User: A lysine on one helix of my target, a DUF4156 domain-containing protein from Alphaproteobacteria, forms a salt bridge with a nanobody in a modelled complex.

The target sequence: MSKPPMRPLRSLARAALVVLALSLGGCSRDYFFEGNEYSNPMTVNRIKDLYRARDTCLAKNAVASDTSNSDVASIARAVALSCGAETDRLITATNVDRDPKVTLAIRNDTDQRATLYVMRAQR

The starting nanobody: QLQLVESGGGLVQAGGSMRLSCAASGTSLILLVGWHRQAPGKQRELVAKIIQGKTDYDDSVKGRFTISRDNTKNTVYLQMNSLKVEDTAVYYCAALDRLNLDKTYWGQGTQVTVSS

The predicted pose of the binder on its target:
């Protein structure tokens, strides 16, 4: 007698994958996100969204940049300056103490990201 | 890469005090730091956290533990007072870097043992 009822194969495999995915979906605990406002994902996620907005601006301006300038560093600096509003919002949100070392670090990171986007756009 | 090094653990008598330190090194500045602990046979739990000068504590340690930060030394402290035997655990610091919020950095842990 054949056992074509190995159709449960598809059904069981899919059910097993769904169950395993559901069982494993909570394996990674982010201990910073449990509890009150300071661990609240909304606070960290807002800062992540501001980084994404800065990076979206950098990528867009890197593609739109006029490459008559031969120097990647000069183009990247101009791209970073074009996204000053986005970078300033990011700094304001993540640097509430107005620590100049933090401001400088974020501006340096912005220049580095701009350089990467300019190099990608020129490929 | 952000690297975290805990120090200050050891043996202490119940009712005593101890201060843990978490020194951050590398290229970046810490946005959020949490102290976690794991007792034998238990899950790791958040004990205290600090983000942008604002603090929060697990109910089991409120009034006894104080988290603080020295931005000039890029170091976070956990002052533990009125220690109880149930505070015995490996204590880990964890941090989010302002420049890489998608990754949680963990120290190697420091043992705190509270004897009765």

How should I read the effects of mutating this binder?

Advisor: Structures and outcomes alike are computed predictions, judged at the interface, and none is measured. Each trial is compared with the parent, the best design so far. Numbering runs sequentially along each chain, without an antibody scheme.

User: Binder Ile51, in CDR2, rests against target Thr43. Ile51Leu: keep or toss, binding-wise?

Advisor: Either. Predicted binding is about the same, so the parent stays. Leucine still meets target Thr43 and also reaches Asn40, suggesting that either aliphatic shape fits.

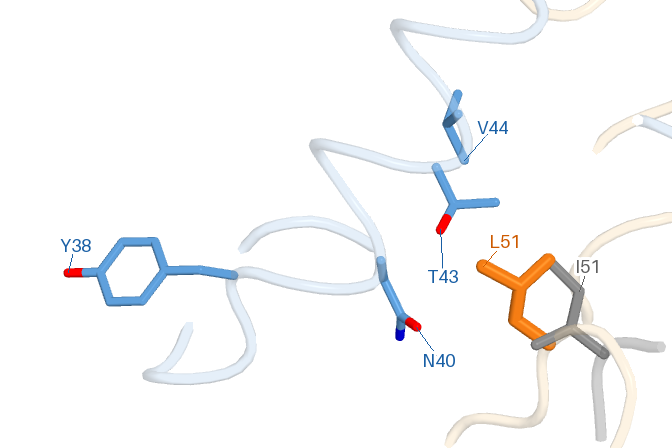
Ile51Leu near target Asn40 and Thr43, with the old side chain gray, the new one orange and target residues blue. The close-ups each come from a single predicted structure, whose polar contacts are dashed; only those that persist from model to model count as bonds in the text.

User: Next door, binder Gln52 hydrogen-bonds to the backbone of target Ala93 and Thr94 and leans on Val96. Does Gln52Asn weaken the interaction?

Advisor: Yes, the modelled interaction weakens, and no reliable pose emerges. Asparagine keeps the amide but is one carbon shorter, probably too short to reach that backbone.

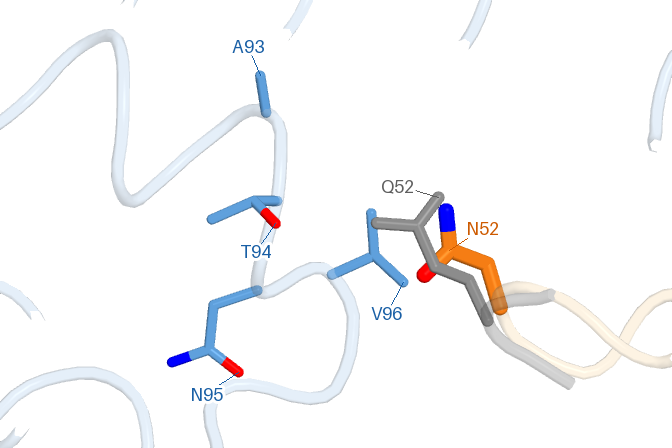
Gln52Asn laid onto the parent's pose, beside target Ala93, Thr94 and Val96.

User: Binder Asp102, in CDR3, makes the salt bridge with target Lys48. Does Asp102Gly reduce affinity?

Advisor: Yes, it reduces the predicted affinity. The binder's placement becomes uncertain, plausibly because glycine offers the lysine no countercharge and loosens the loop.

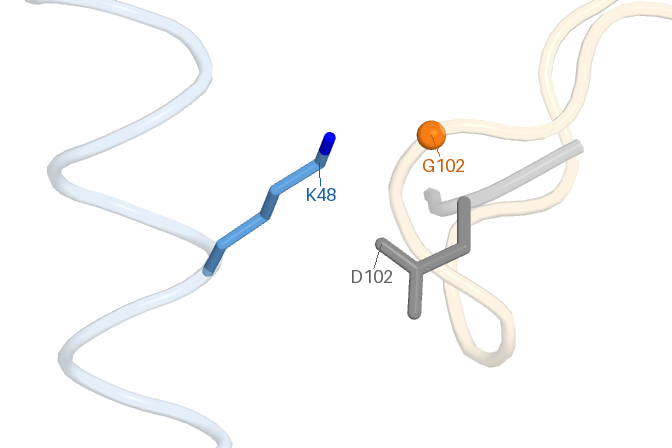
Asp102Gly laid onto the parent's pose, opposite target Lys48.

User: Binder Leu32, in CDR1, grazes target Tyr38, while Gln52 bonds to the target backbone. With Leu32Trp+Gln52Met, does the binder hold on any differently?

Advisor: Yes, it is predicted to lose much of its hold, with no dependable pose. Methionine cannot replace the amide's hydrogen bonds, and tryptophan may crowd its surroundings, but their effects cannot be separated.

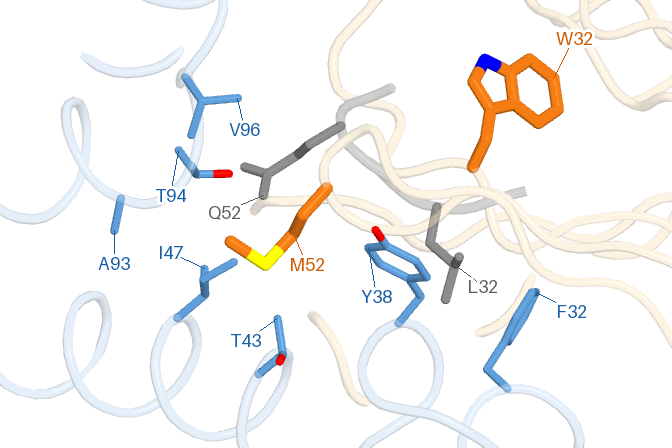
Leu32Trp+Gln52Met laid onto the parent's pose, with target Tyr38, Ala93 and Thr94.

User: Binder Leu29, in CDR1, touches target Val102, and binder Leu101, in CDR3, lies against target Ile47, Lys48 and Tyr51. Keep or toss Leu29Arg+Leu101Ile?

Advisor: Toss; computed binding is far worse, and the contacts cannot be read reliably. Arginine brings charge to a nonpolar contact, while isoleucine branches closer to the backbone. Either could spoil the fit.

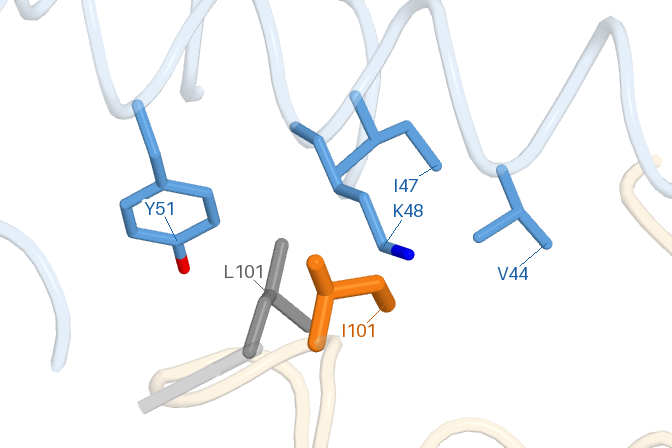
Leu101Ile among target Val44, Ile47, Lys48 and Tyr51.

User: Binder Lys54, in CDR2, has no consistent target contact. Does Lys54Trp weaken the interaction?

Advisor: No, the predicted interaction is essentially unaffected, and the parent stays. The pose shifts, bringing binder Lys49 against target Asn40 and binder Leu99 against target Ala105. Tryptophan finds no steady partner either, which may be why it matters little.

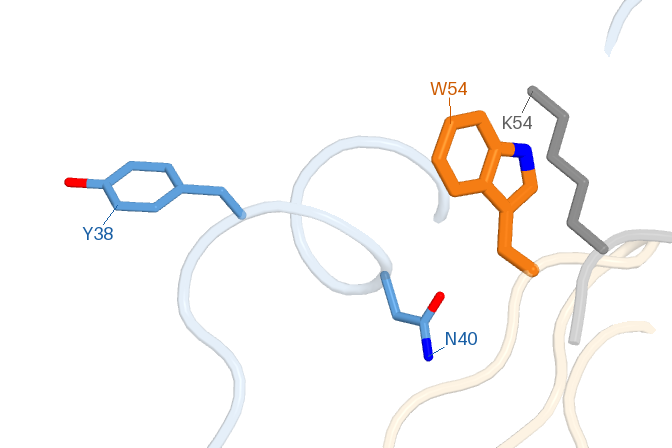
Lys54Trp with target Tyr38 and Asn40.

User: Binder Leu96, in CDR3, sits against target Val44. Does Leu96Phe lower affinity?

Advisor: Yes, expected affinity drops, and the binder has no clear placement. Phenylalanine is also hydrophobic, so the likely trouble is fitting a larger, rigid ring against the helix.

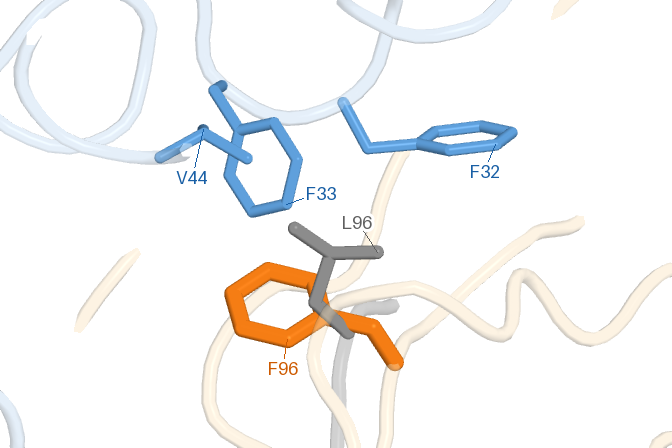
Leu96Phe with target Phe32, Phe33 and Val44.

User: In CDR3, binder Arg98 hydrogen-bonds through its backbone to target Tyr51, bonds to the backbone of target Thr94 and touches Val102. Binder Leu99 meets target Ile106 and Asp109. Does Arg98Gln+Leu99Lys change the binder's hold?

Advisor: Yes, its modelled hold is far weaker, with no trustworthy pose. Lysine might pair with target Asp109, but its charge probably suits Ile106 poorly. The glutamine may share the blame.

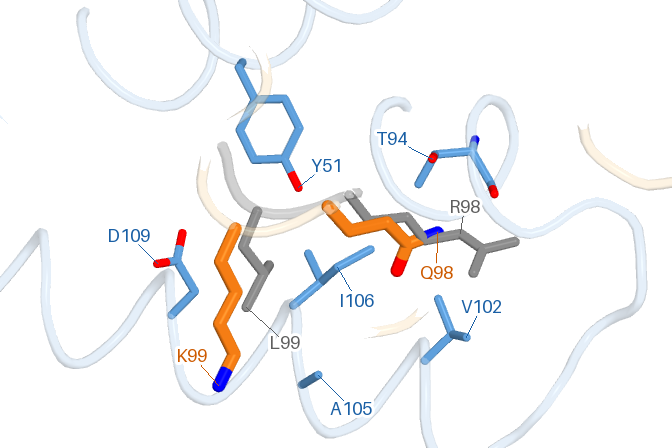
Arg98Gln+Leu99Lys laid onto the parent's pose, with target Tyr51, Thr94, Ile106 and Asp109.

User: Back to binder Leu32 and its faint contact with target Tyr38. Leu32His: keep or toss?

Advisor: Toss; predicted binding worsens greatly, and no convincing pose appears. So faint a contact does not explain so large a loss.

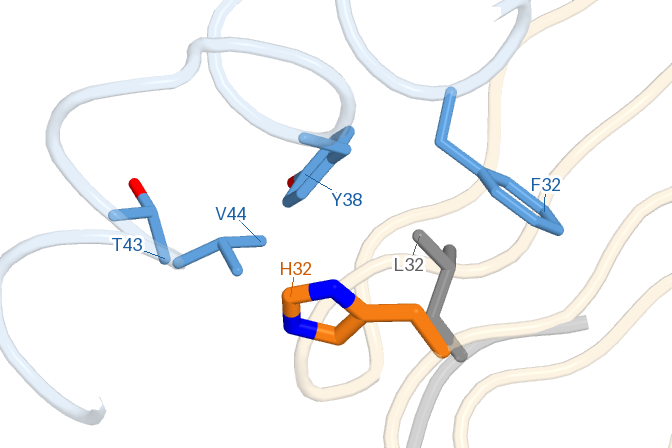
Leu32His laid onto the parent's pose, near target Phe32, Tyr38 and Thr43.

User: Binder Asp56, in CDR2, has no stable partner on the target. Does Asp56Gly weaken the interaction?

Advisor: No, the computed interaction tightens, and this becomes the parent. Glycine only brushes target Phe33, but the pose shifts and binder Leu29 gains contact with target Ala105. Removing the aspartate may let the binder settle differently, though the contacts leave the cause unclear.

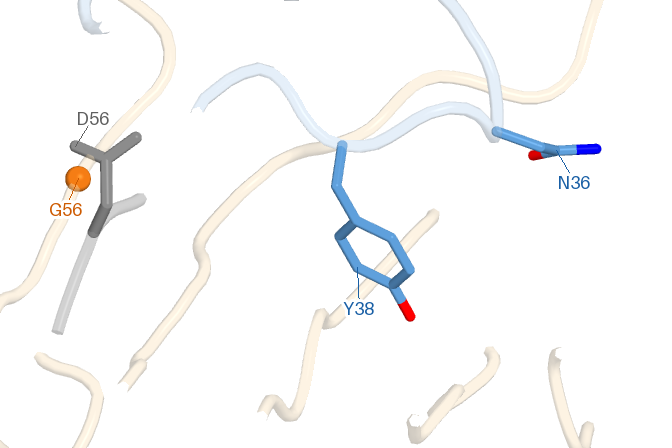
Asp56Gly with target Asn36 and Tyr38.

User: Binder Val33, in CDR1, makes no lasting target contact, while Leu99 lies on target Ile106 and Asp109. Does Val33Ala+Leu99Phe reduce affinity?

Advisor: Yes, predicted affinity falls. Phenylalanine keeps those contacts and adds target Ala105, and the new alanine has no steady partner, but binder Leu96 loses target Val44. Either the larger ring or the trimmed valine could have displaced CDR3.

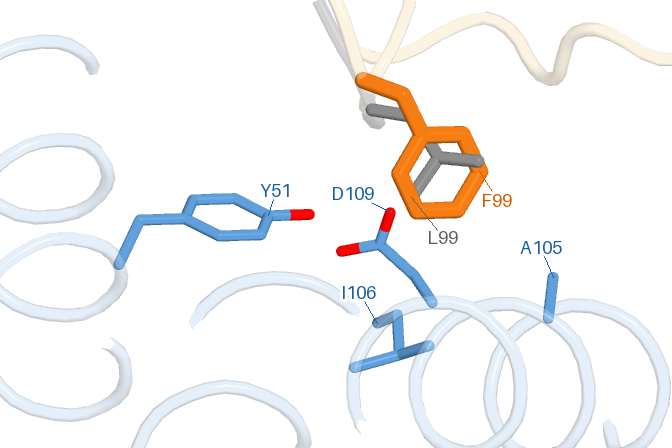
Leu99Phe with target Ala105, Ile106 and Asp109.

User: In this parent, binder Leu32 rests on target Tyr38, and binder Lys49, in CDR2, skims target Asp30, Ser39 and Asn40. Does Leu32Tyr+Lys49Glu hold on any differently?

Advisor: Yes, it is predicted to hold on better, and both mutations carry forward. In a shifted pose, the tyrosine lies against target Asn40, while the glutamate hydrogen-bonds to that asparagine and touches target Phe32. Together they seem to fit this target loop more closely.

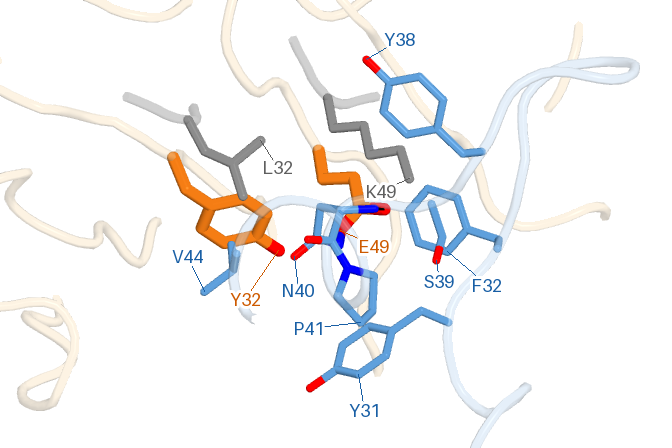
Leu32Tyr+Lys49Glu with target Phe32, Tyr38, Ser39 and Asn40.

User: With binder Glu49 now engaging target Phe32 and Asn40, is the reversal Glu49Lys one to keep or toss?

Advisor: Toss; modelled binding is far worse, and the pose becomes uncertain. Glutamate therefore matters when binder Tyr32 is present, perhaps because it accepts a hydrogen bond that lysine cannot. Whether it helps without the tyrosine is untested.

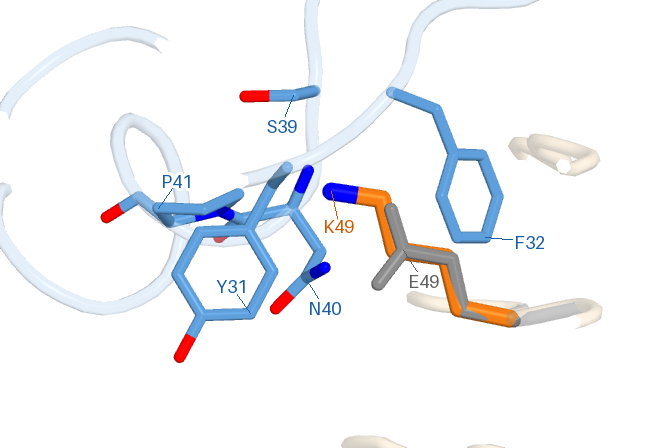
Glu49Lys laid onto the parent's pose, near target Tyr31, Phe32 and Asn40.

User: Binder Arg98 still bonds to target Tyr51 and Thr94 and touches Val102. Does Arg98Val weaken the interaction?

Advisor: No, the predicted interaction tightens, giving a new parent. Valine keeps the backbone hydrogen bond to target Tyr51 and nestles against Thr94, while the pose shifts and binder Leu99 gains target Ala105. A compact nonpolar side chain may seat the loop better, outweighing the lost bond to the threonine.

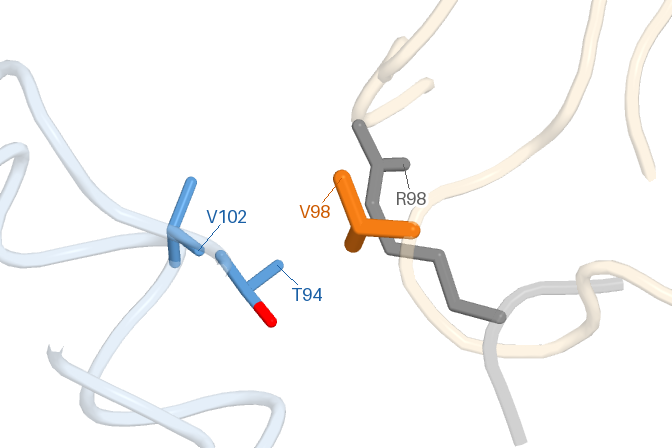
Arg98Val with target Thr94 and Val102.

User: Binder Leu101 now lies against target Val44, Ile47 and Lys48. Does Leu101Asp reduce affinity?

Advisor: Yes, computed affinity falls sharply, leaving no reliable pose. Despite the nearby lysine, this patch is largely nonpolar, and burying a carboxylate there is probably costly.

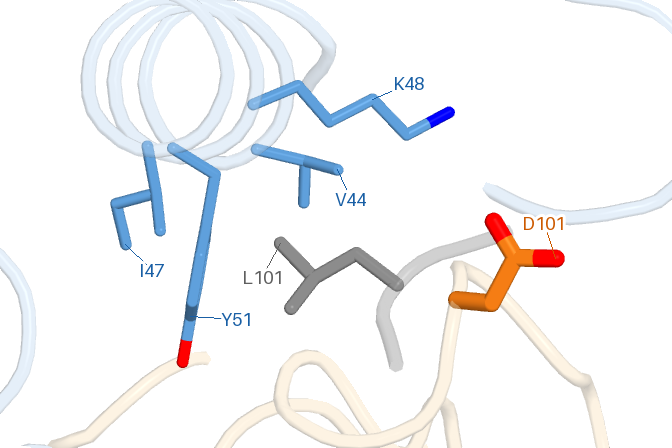
Leu101Asp laid onto the parent's pose, with target Val44, Ile47 and Lys48.

User: Binder Gly56 now just grazes target Tyr31. If we swap in Gly56Phe, does the hold change?

Advisor: Not really; the expected hold is as before, so glycine stays. The pose shifts, with phenylalanine against target Ser39 and binder Glu49 against target Tyr38. Since a large ring does about as well as glycine, the earlier gain here more likely reflects losing aspartate than making room.

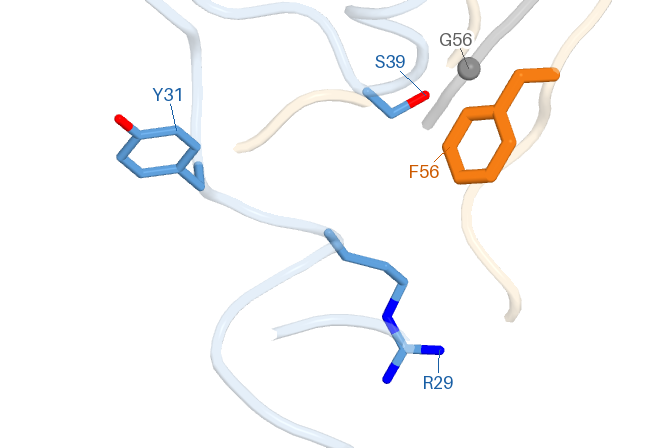
Gly56Phe with target Arg29, Tyr31 and Ser39.

User: Which design comes out best overall?

Advisor: The one carrying Leu32Tyr+Lys49Glu+Asp56Gly+Arg98Val. Its predicted binding is far better than the starting nanobody's, though the modelled interface is only moderately confident.

Its sequence: QLQLVESGGGLVQAGGSMRLSCAASGTSLILYVGWHRQAPGKQRELVAEIIQGKTGYDDSVKGRFTISRDNTKNTVYLQMNSLKVEDTAVYYCAALDVLNLDKTYWGQGTQVTVSS

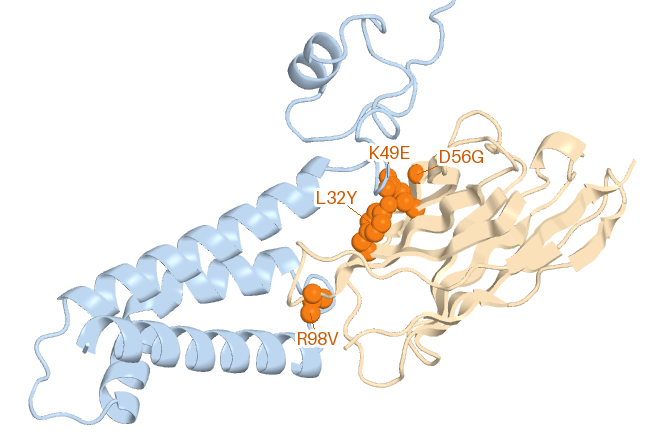
The whole final complex, with the target pale blue, the binder pale orange and side chains that differ from the start as orange spheres.

User: What does this target want from a binder?

Advisor: The predictions favor aliphatic side chains against its helices. Binder Leu31, Leu96 and Leu101 cover target Val44 and Ile47, and isoleucine or leucine at binder position 51 meets target Thr43. Binder Leu29 and Leu99 cover target Lys101, Val102, Ala105 and Ile106. Compact binder Val98 touches target Thr94 while its backbone bonds to target Tyr51.

They also favor polar anchors: binder Gln52, long enough to reach the target backbone, and binder Asp102 opposite target Lys48. Facing the target's loop, they prefer binder Tyr32 together with Glu49, which in the final model rests on target Tyr31, and an uncharged residue at binder position 56.

They argue against shortening binder Gln52, removing the salt bridge, placing a ring at position 96 or pairing a ring at 32 with Lys49. Charge in place of the contacting leucines also looks unfavorable, most clearly at binder position 101, and more tentatively at 29 and 99, where it appears only alongside another mutation.